Replacements in an antibody Fv directed at a Roadblock/LC7 domain-containing protein

The target was a Roadblock/LC7 domain-containing protein from Candidatus Altarchaeota, with the sequence: MPESKKESLLRVLKELASIGDIEGSAIVTRDGLLIASDLSADIDAETLAAMSATMVGAAETAVSELKRGTVERVIAEGEQTKLITTGAGPNAVLVSMVNKSANLGLILVEMKRTAHMIEKEME

The starting Fv, numbered sequentially along each of its VH and VL chains, was: VH: QVQLVQSGAEVKKPGASVKVSCKAFGYTFTSYEIHWVRQAPGQGLEWVGLIMPKIGMTNYAQKFQGRVTMTRDTSISTAYMELSRLRSDDTAVYYCARANPDIQGLDIWGQGTMVTVSS VL: DIQMTQSPSSVSASVGDRVTIACRASESVTFFLNWYQQRPGKAPQLLIYAASNLQSGVPSRFSGSGSGTDFTLTINSLQPEDFATYYCQQVLNLPATFGGGTKLEIK

All structures and binding effects described here were predicted computationally, and none was measured.

When VL F32Y was introduced into CDR-L1, the predicted complex with the target was weaker. The replacement added a hydroxyl to the ring of VL Phe32. Neither the starting design nor this variant could be placed reliably on the target, so contacts could not explain the difference.

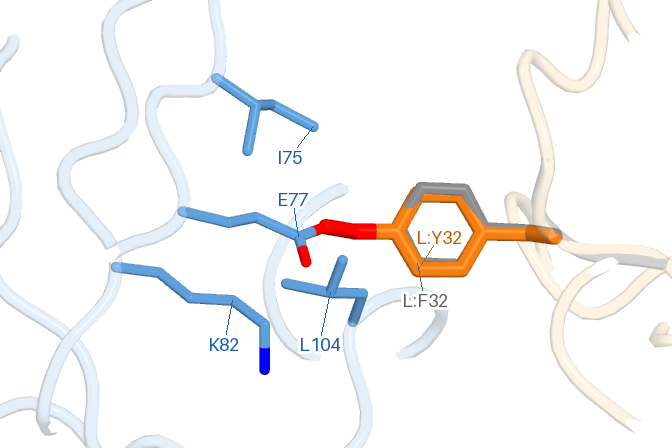
VL F32Y is shown with the old binder laid onto the new pose, the old side chain in gray, the new one in orange and target Ile75, Glu77, Lys82 and Leu104 in blue. Throughout, dashed lines are the polar contacts of just the one model drawn; the discussion ignores those that don't recur across predictions.

The computed verdict on VH Y32F + VL F31Y was reduced binding. The pair removed an aromatic hydroxyl from CDR-H1 and added one to CDR-L1. The binding mode remained uncertain, and the starting design stayed the current lead.

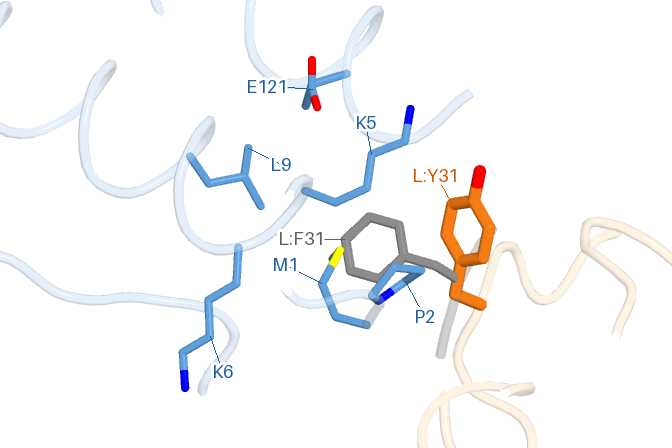
VL F31Y is shown with target Met1, Pro2, Lys5, Lys6, Leu9 and Glu121.

VH E33A was predicted to be highly beneficial for binding relative to the current lead, and was carried forward. The Fv now adopted a defined pose, although VH Ala33 in CDR-H1 made no persistent contact itself. The gain therefore probably came from removing the glutamate, whose bulk and negative charge may have been unwelcome near target Glu46.

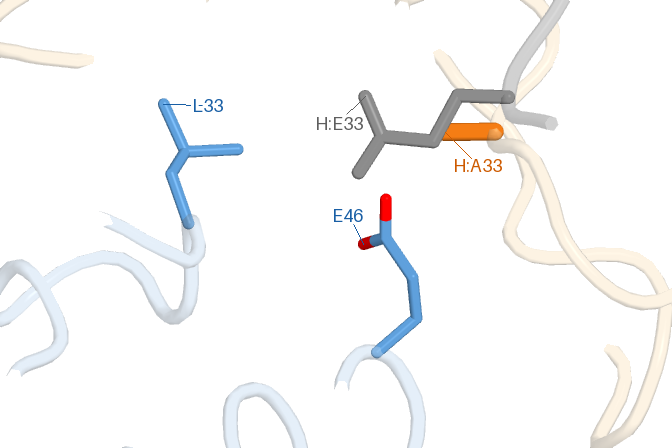
VH E33A is shown with target Leu33 and Glu46.

The modelled outcome of VH S31Y + VL L92P was a large loss of target engagement. In the current lead, VH Ser31 in CDR-H1 grazed target Glu46, and VL Leu92 in CDR-L3 rested against target Asn91. The variant had no reliable pose. Tyrosine may have crowded the interface, or proline may have distorted CDR-L3, but their effects could not be separated.

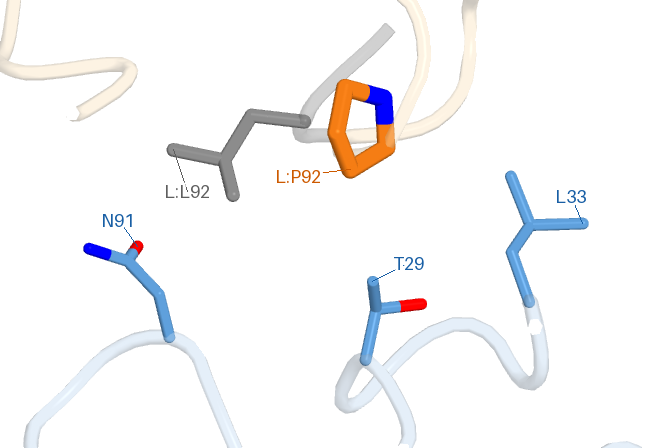
VL L92P is shown with target Thr29, Leu33 and Asn91.

With VL F31V + VL N53M, the predicted complex was much weaker. VL Phe31 had lain against target Lys5, whereas the shorter valine kept no stable contact. VL position 53, in CDR-L2, did not engage the target as either asparagine or methionine. Lost reach at VL position 31 was thus the more plausible cause, though it was not tested alone.

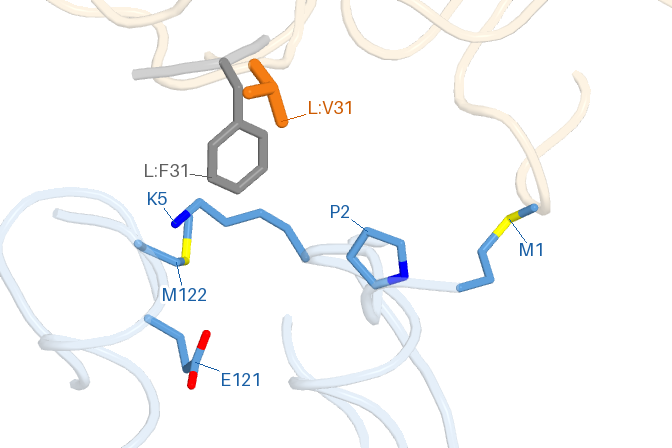
VL F31V is shown with target Met1, Pro2, Lys5, Glu121 and Met122.

For VH S31Y + VL F32Y, the verdict was sharply reduced predicted binding. VL Phe32 had packed against target Ile35 and Met122, a nonpolar surface where a buried hydroxyl could be costly, and VH Ser31 had lightly touched target Glu46. With tyrosine at both positions, the Fv could no longer be placed with confidence.

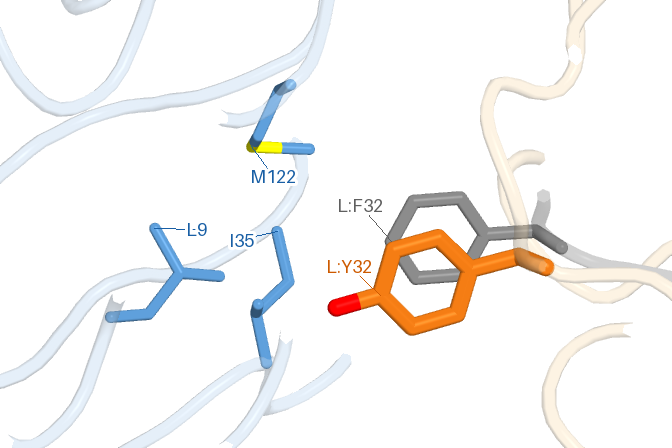
VL F32Y is shown with target Leu9, Ile35 and Met122.

VL N53V + VL L94K was expected to be detrimental to binding relative to the current lead. VL position 53 again made no lasting contact. VL Leu94 in CDR-L3 had packed against target Asp31 and Leu33 while hydrogen bonding to that aspartate through its backbone. Lysine kept this bond and added one to the backbone of target Asp31, but lost the packing, suggesting that nonpolar contact mattered more here. Elsewhere, VH Met52 gained contact with target Glu46, and VH Gln104 lost its hydrogen bond to the backbone of target Ile35.

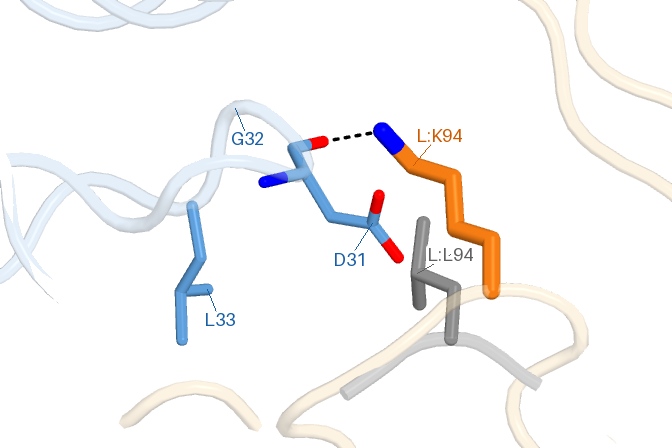
VL L94K is shown with target Asp31, Gly32 and Leu33.

The outcome of VH A99N + VL F31D was an improvement in predicted engagement, and this variant became the current lead. VH Ala99 in CDR-H3 had scarcely reached target Glu46, whereas asparagine, whose amide suits a carboxylate, formed a hydrogen bond to it. The backbone of VH Ala33 also bonded to that glutamate. VL Asp31 preserved the contact that phenylalanine had made with target Lys5 and added a hydrogen bond to its backbone, while VH Gln104 lost its bond to the backbone of target Ile35. Either replacement could have supplied the gain.

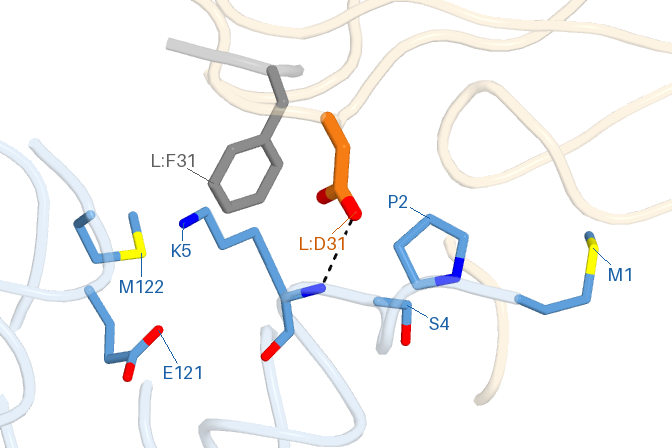
VL F31D is shown with target Met1, Pro2, Ser4, Lys5, Glu121 and Met122.

When VH P101V + VL F32Y was introduced, the modelled complex was far weaker. VH Pro101 in CDR-H3 had sat against target Glu46, and VL Phe32 against target Ile35, but the variant had no dependable pose. Removing proline may have loosened the loop. However, tyrosine at VL position 32 had already been unfavorable alone, so the loss could not be assigned to valine.

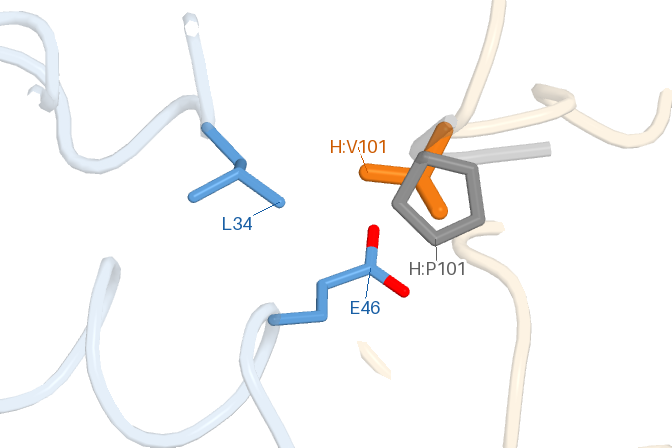
VH P101V is shown with target Leu34 and Glu46.

The computed verdict on VL N93Y was improved binding, and the replacement was retained. VL Asn93 in CDR-L3 had only brushed target Asp31 and Asn91, whereas tyrosine packed against the latter, presumably because its ring offered a broader surface. In addition, the backbone of VH Pro101 gained a hydrogen bond to target Lys6, and VL Phe32 gained contact with target Lys5.

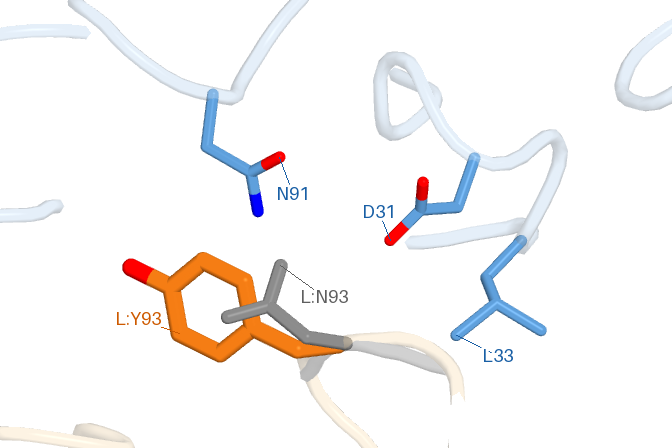
VL N93Y is shown with target Asp31, Leu33 and Asn91.

Relative to the current lead, VL F32L + VL N53S was predicted to impair binding. VL Phe32 had contacted target Lys5 and Ile35, but the smaller leucine only skimmed Ile35. VL position 53 remained uninvolved. The hydrogen bonds from VH Pro101 to target Lys6 and from VL Asp31 to target Lys5 disappeared, as did the packing of VL Tyr93 against target Asn91. New contacts of VH Gln104 with target Leu33 and Leu34, and of VL Leu92 with target Asn91, apparently did not compensate.

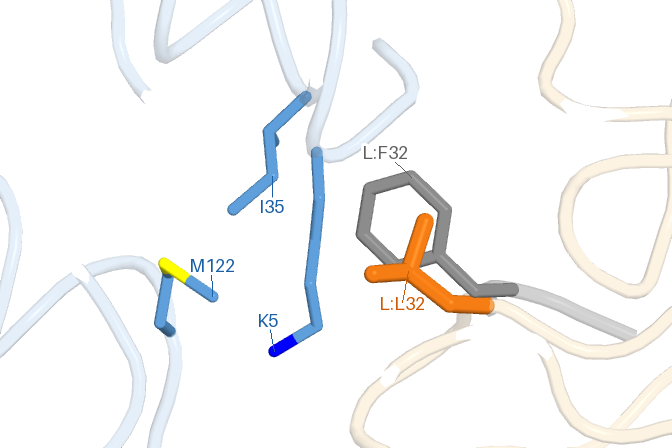
VL F32L is shown with target Lys5, Ile35 and Met122.

The outcome of VL S52N was essentially no change in predicted engagement, and it was not adopted. VL Ser52 in CDR-L2 had no consistent partner. Asparagine made only glancing contact with target Met1 and Pro2 at the amino terminus, probably too little to matter.

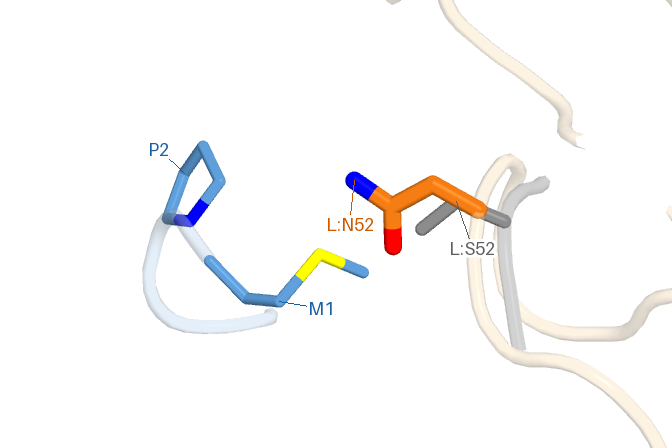
VL S52N is shown with target Met1 and Pro2.

On introduction of VH Q104I + VL Y93L, the predicted complex was weaker. VH Gln104 in CDR-H3 had hydrogen bonded to the backbone of target Leu34. Isoleucine, whose side chain cannot form such a bond, lay against target Lys6 and Ile35 instead. VL Leu93 contacted target Asn91, as tyrosine had. The lost bond, the lost ring or both may have been responsible.

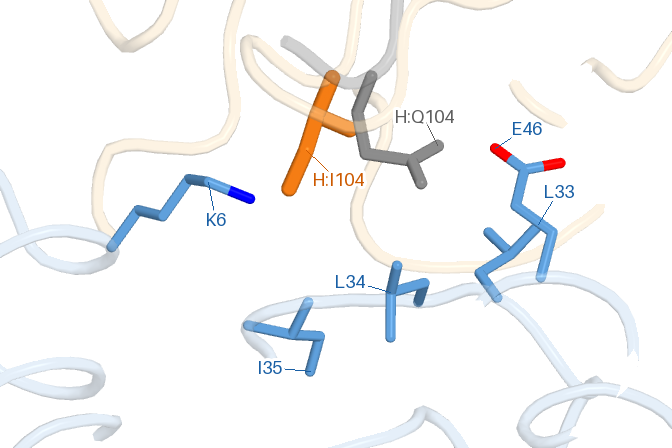
VH Q104I is shown with target Lys6, Leu33, Leu34, Ile35 and Glu46.

The verdict on VL L92N was reduced binding in the prediction. VL Leu92 had made light contact with target Thr29, Leu33, Ile35, Asn91 and Met122. Asparagine formed backbone and side-chain hydrogen bonds to target Asn91, but these may not have repaid the cost of placing an amide in largely nonpolar surroundings. VL Phe32 also exchanged its contact with target Lys5 for one with Met122, and VH Pro101 lost its bond to target Lys6.

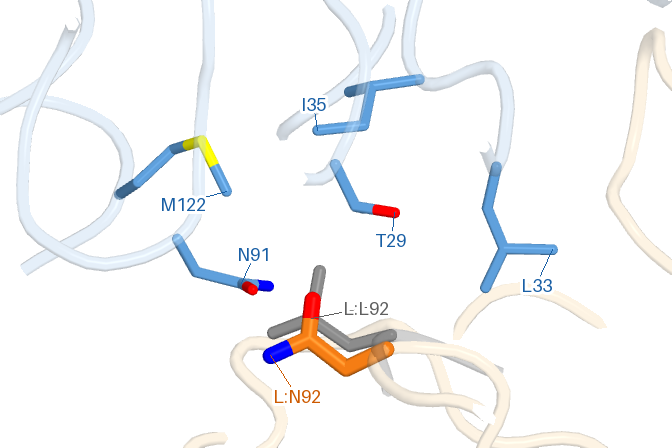
VL L92N is shown with target Thr29, Leu33, Ile35, Asn91 and Met122.

VL Y93L alone was expected to be detrimental to binding compared with the current lead. Leucine still packed against target Asn91, perhaps less effectively than the flat ring, and the backbone bond from VH Ala33 to target Glu46 was lost. Because this replacement was unfavorable by itself, the earlier paired result did not establish a penalty for VH Q104I.

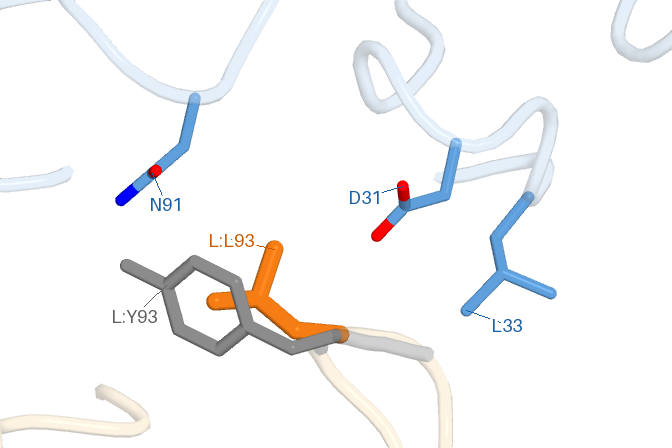
VL Y93L is shown with target Asp31, Leu33 and Asn91.

The modelled outcome of VH S31G was no appreciable change in engagement, and serine was kept. Both residues made only marginal contact with target Asp44 and Glu46, suggesting that the serine hydroxyl contributed little.

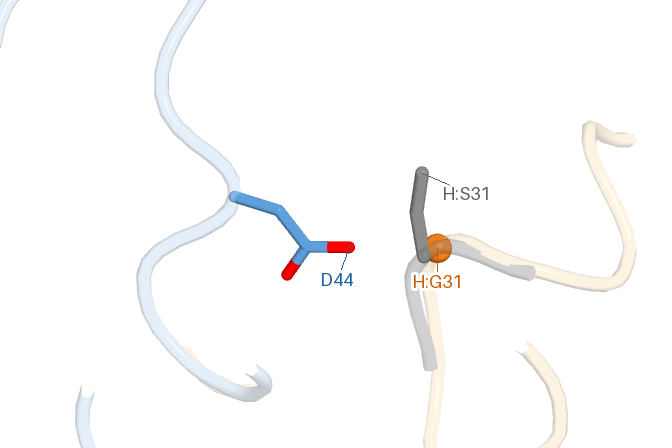
VH S31G is shown with target Asp44.

When VL D31F + VL F32L was introduced, the predicted complex was tighter, and the variant became the current lead. The restored VL Phe31 gave up the aspartate's hydrogen bond but packed against target Lys5, Leu9 and Met122, all in helices. VL Leu32 kept the contact with target Ile35, though not with Lys5. Packing was gained between VH Pro101 and target Leu34, VH Gln104 and target Leu33, and VL Leu92 and target Thr29. It was lost between VH Met57 and target Ala50 and between VL Tyr93 and target Asn91, along with the bond from VH Pro101 to target Lys6. Since VL Leu32 had earlier accompanied a loss beside VL Asp31, its value may have depended on a large nonpolar neighbor, although neither replacement was isolated.

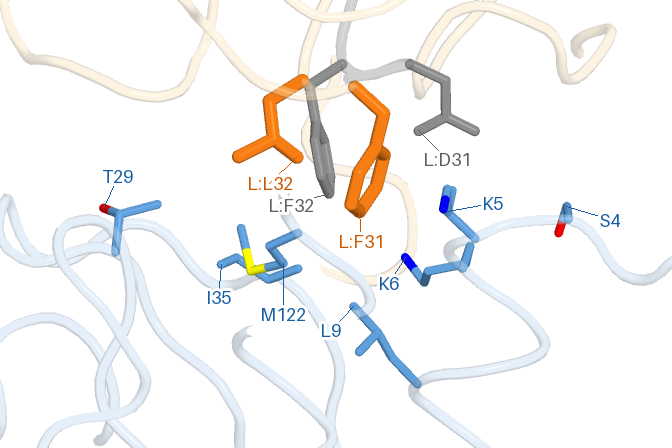
VL D31F + VL F32L is shown with target Ser4, Lys5, Lys6, Leu9, Thr29, Ile35 and Met122.

This last variant ranked best overall, with a confidently modelled interface and far better predicted binding than the starting design. It differed from the start by VH E33A + VH A99N + VL F32L + VL N93Y, and its sequence was: VH: QVQLVQSGAEVKKPGASVKVSCKAFGYTFTSYAIHWVRQAPGQGLEWVGLIMPKIGMTNYAQKFQGRVTMTRDTSISTAYMELSRLRSDDTAVYYCARNNPDIQGLDIWGQGTMVTVSS VL: DIQMTQSPSSVSASVGDRVTIACRASESVTFLLNWYQQRPGKAPQLLIYAASNLQSGVPSRFSGSGSGTDFTLTINSLQPEDFATYYCQQVLYLPATFGGGTKLEIK

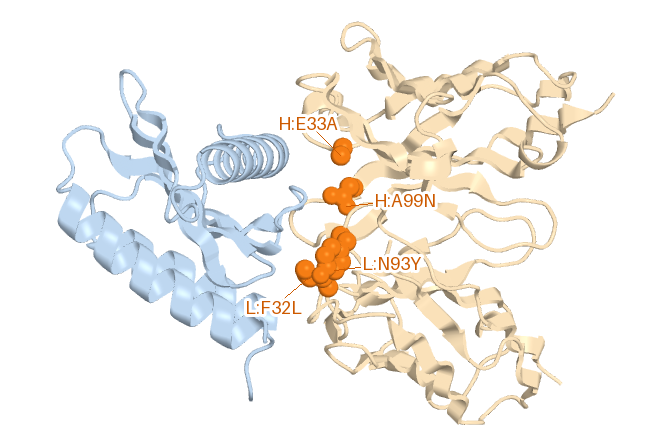
The whole final complex is shown with the target in pale blue, the Fv in pale orange and the side chains that differ from the start as orange spheres.

Taken together, the predictions favored hydrogen-bond donors and no competing negative charge around target Glu46, an arrangement provided by the backbone of the small VH Ala33 and the amide of VH Asn99. In CDR-H3, VH Pro101 packed against target Leu34 and Glu46, the backbone of VH Asp102 bonded to target Lys6, and VH Gln104 bonded to the backbone of target Leu34. In CDR-H2, which was never varied, nonpolar VH Met52, Ile55 and Met57 covered the target helix at Glu46, Thr47, Ala50 and Met51, and VH Lys54 met target Asp44.

In VL, the predictions favored mostly nonpolar side chains: phenylalanine at position 31 against target Lys5, Leu9 and Met122, an adjoining leucine at 32 against target Ile35, and leucines at 92 and 94 against target Thr29, Asn91, Asp31 and Leu33. VL Thr30 added contact with target Asn91 and Met122. Tyrosine was preferred at VL position 93, although its packing did not persist in the final model. Glutamate at VH 33, tyrosine at VL 32, asparagine at VL 92 and leucine at VL 93 were each disfavored individually. Tyrosine at VH 31, valine at VH 101 or VL 31, proline at VL 92 and lysine at VL 94 also appeared best avoided, on the weaker evidence of paired replacements.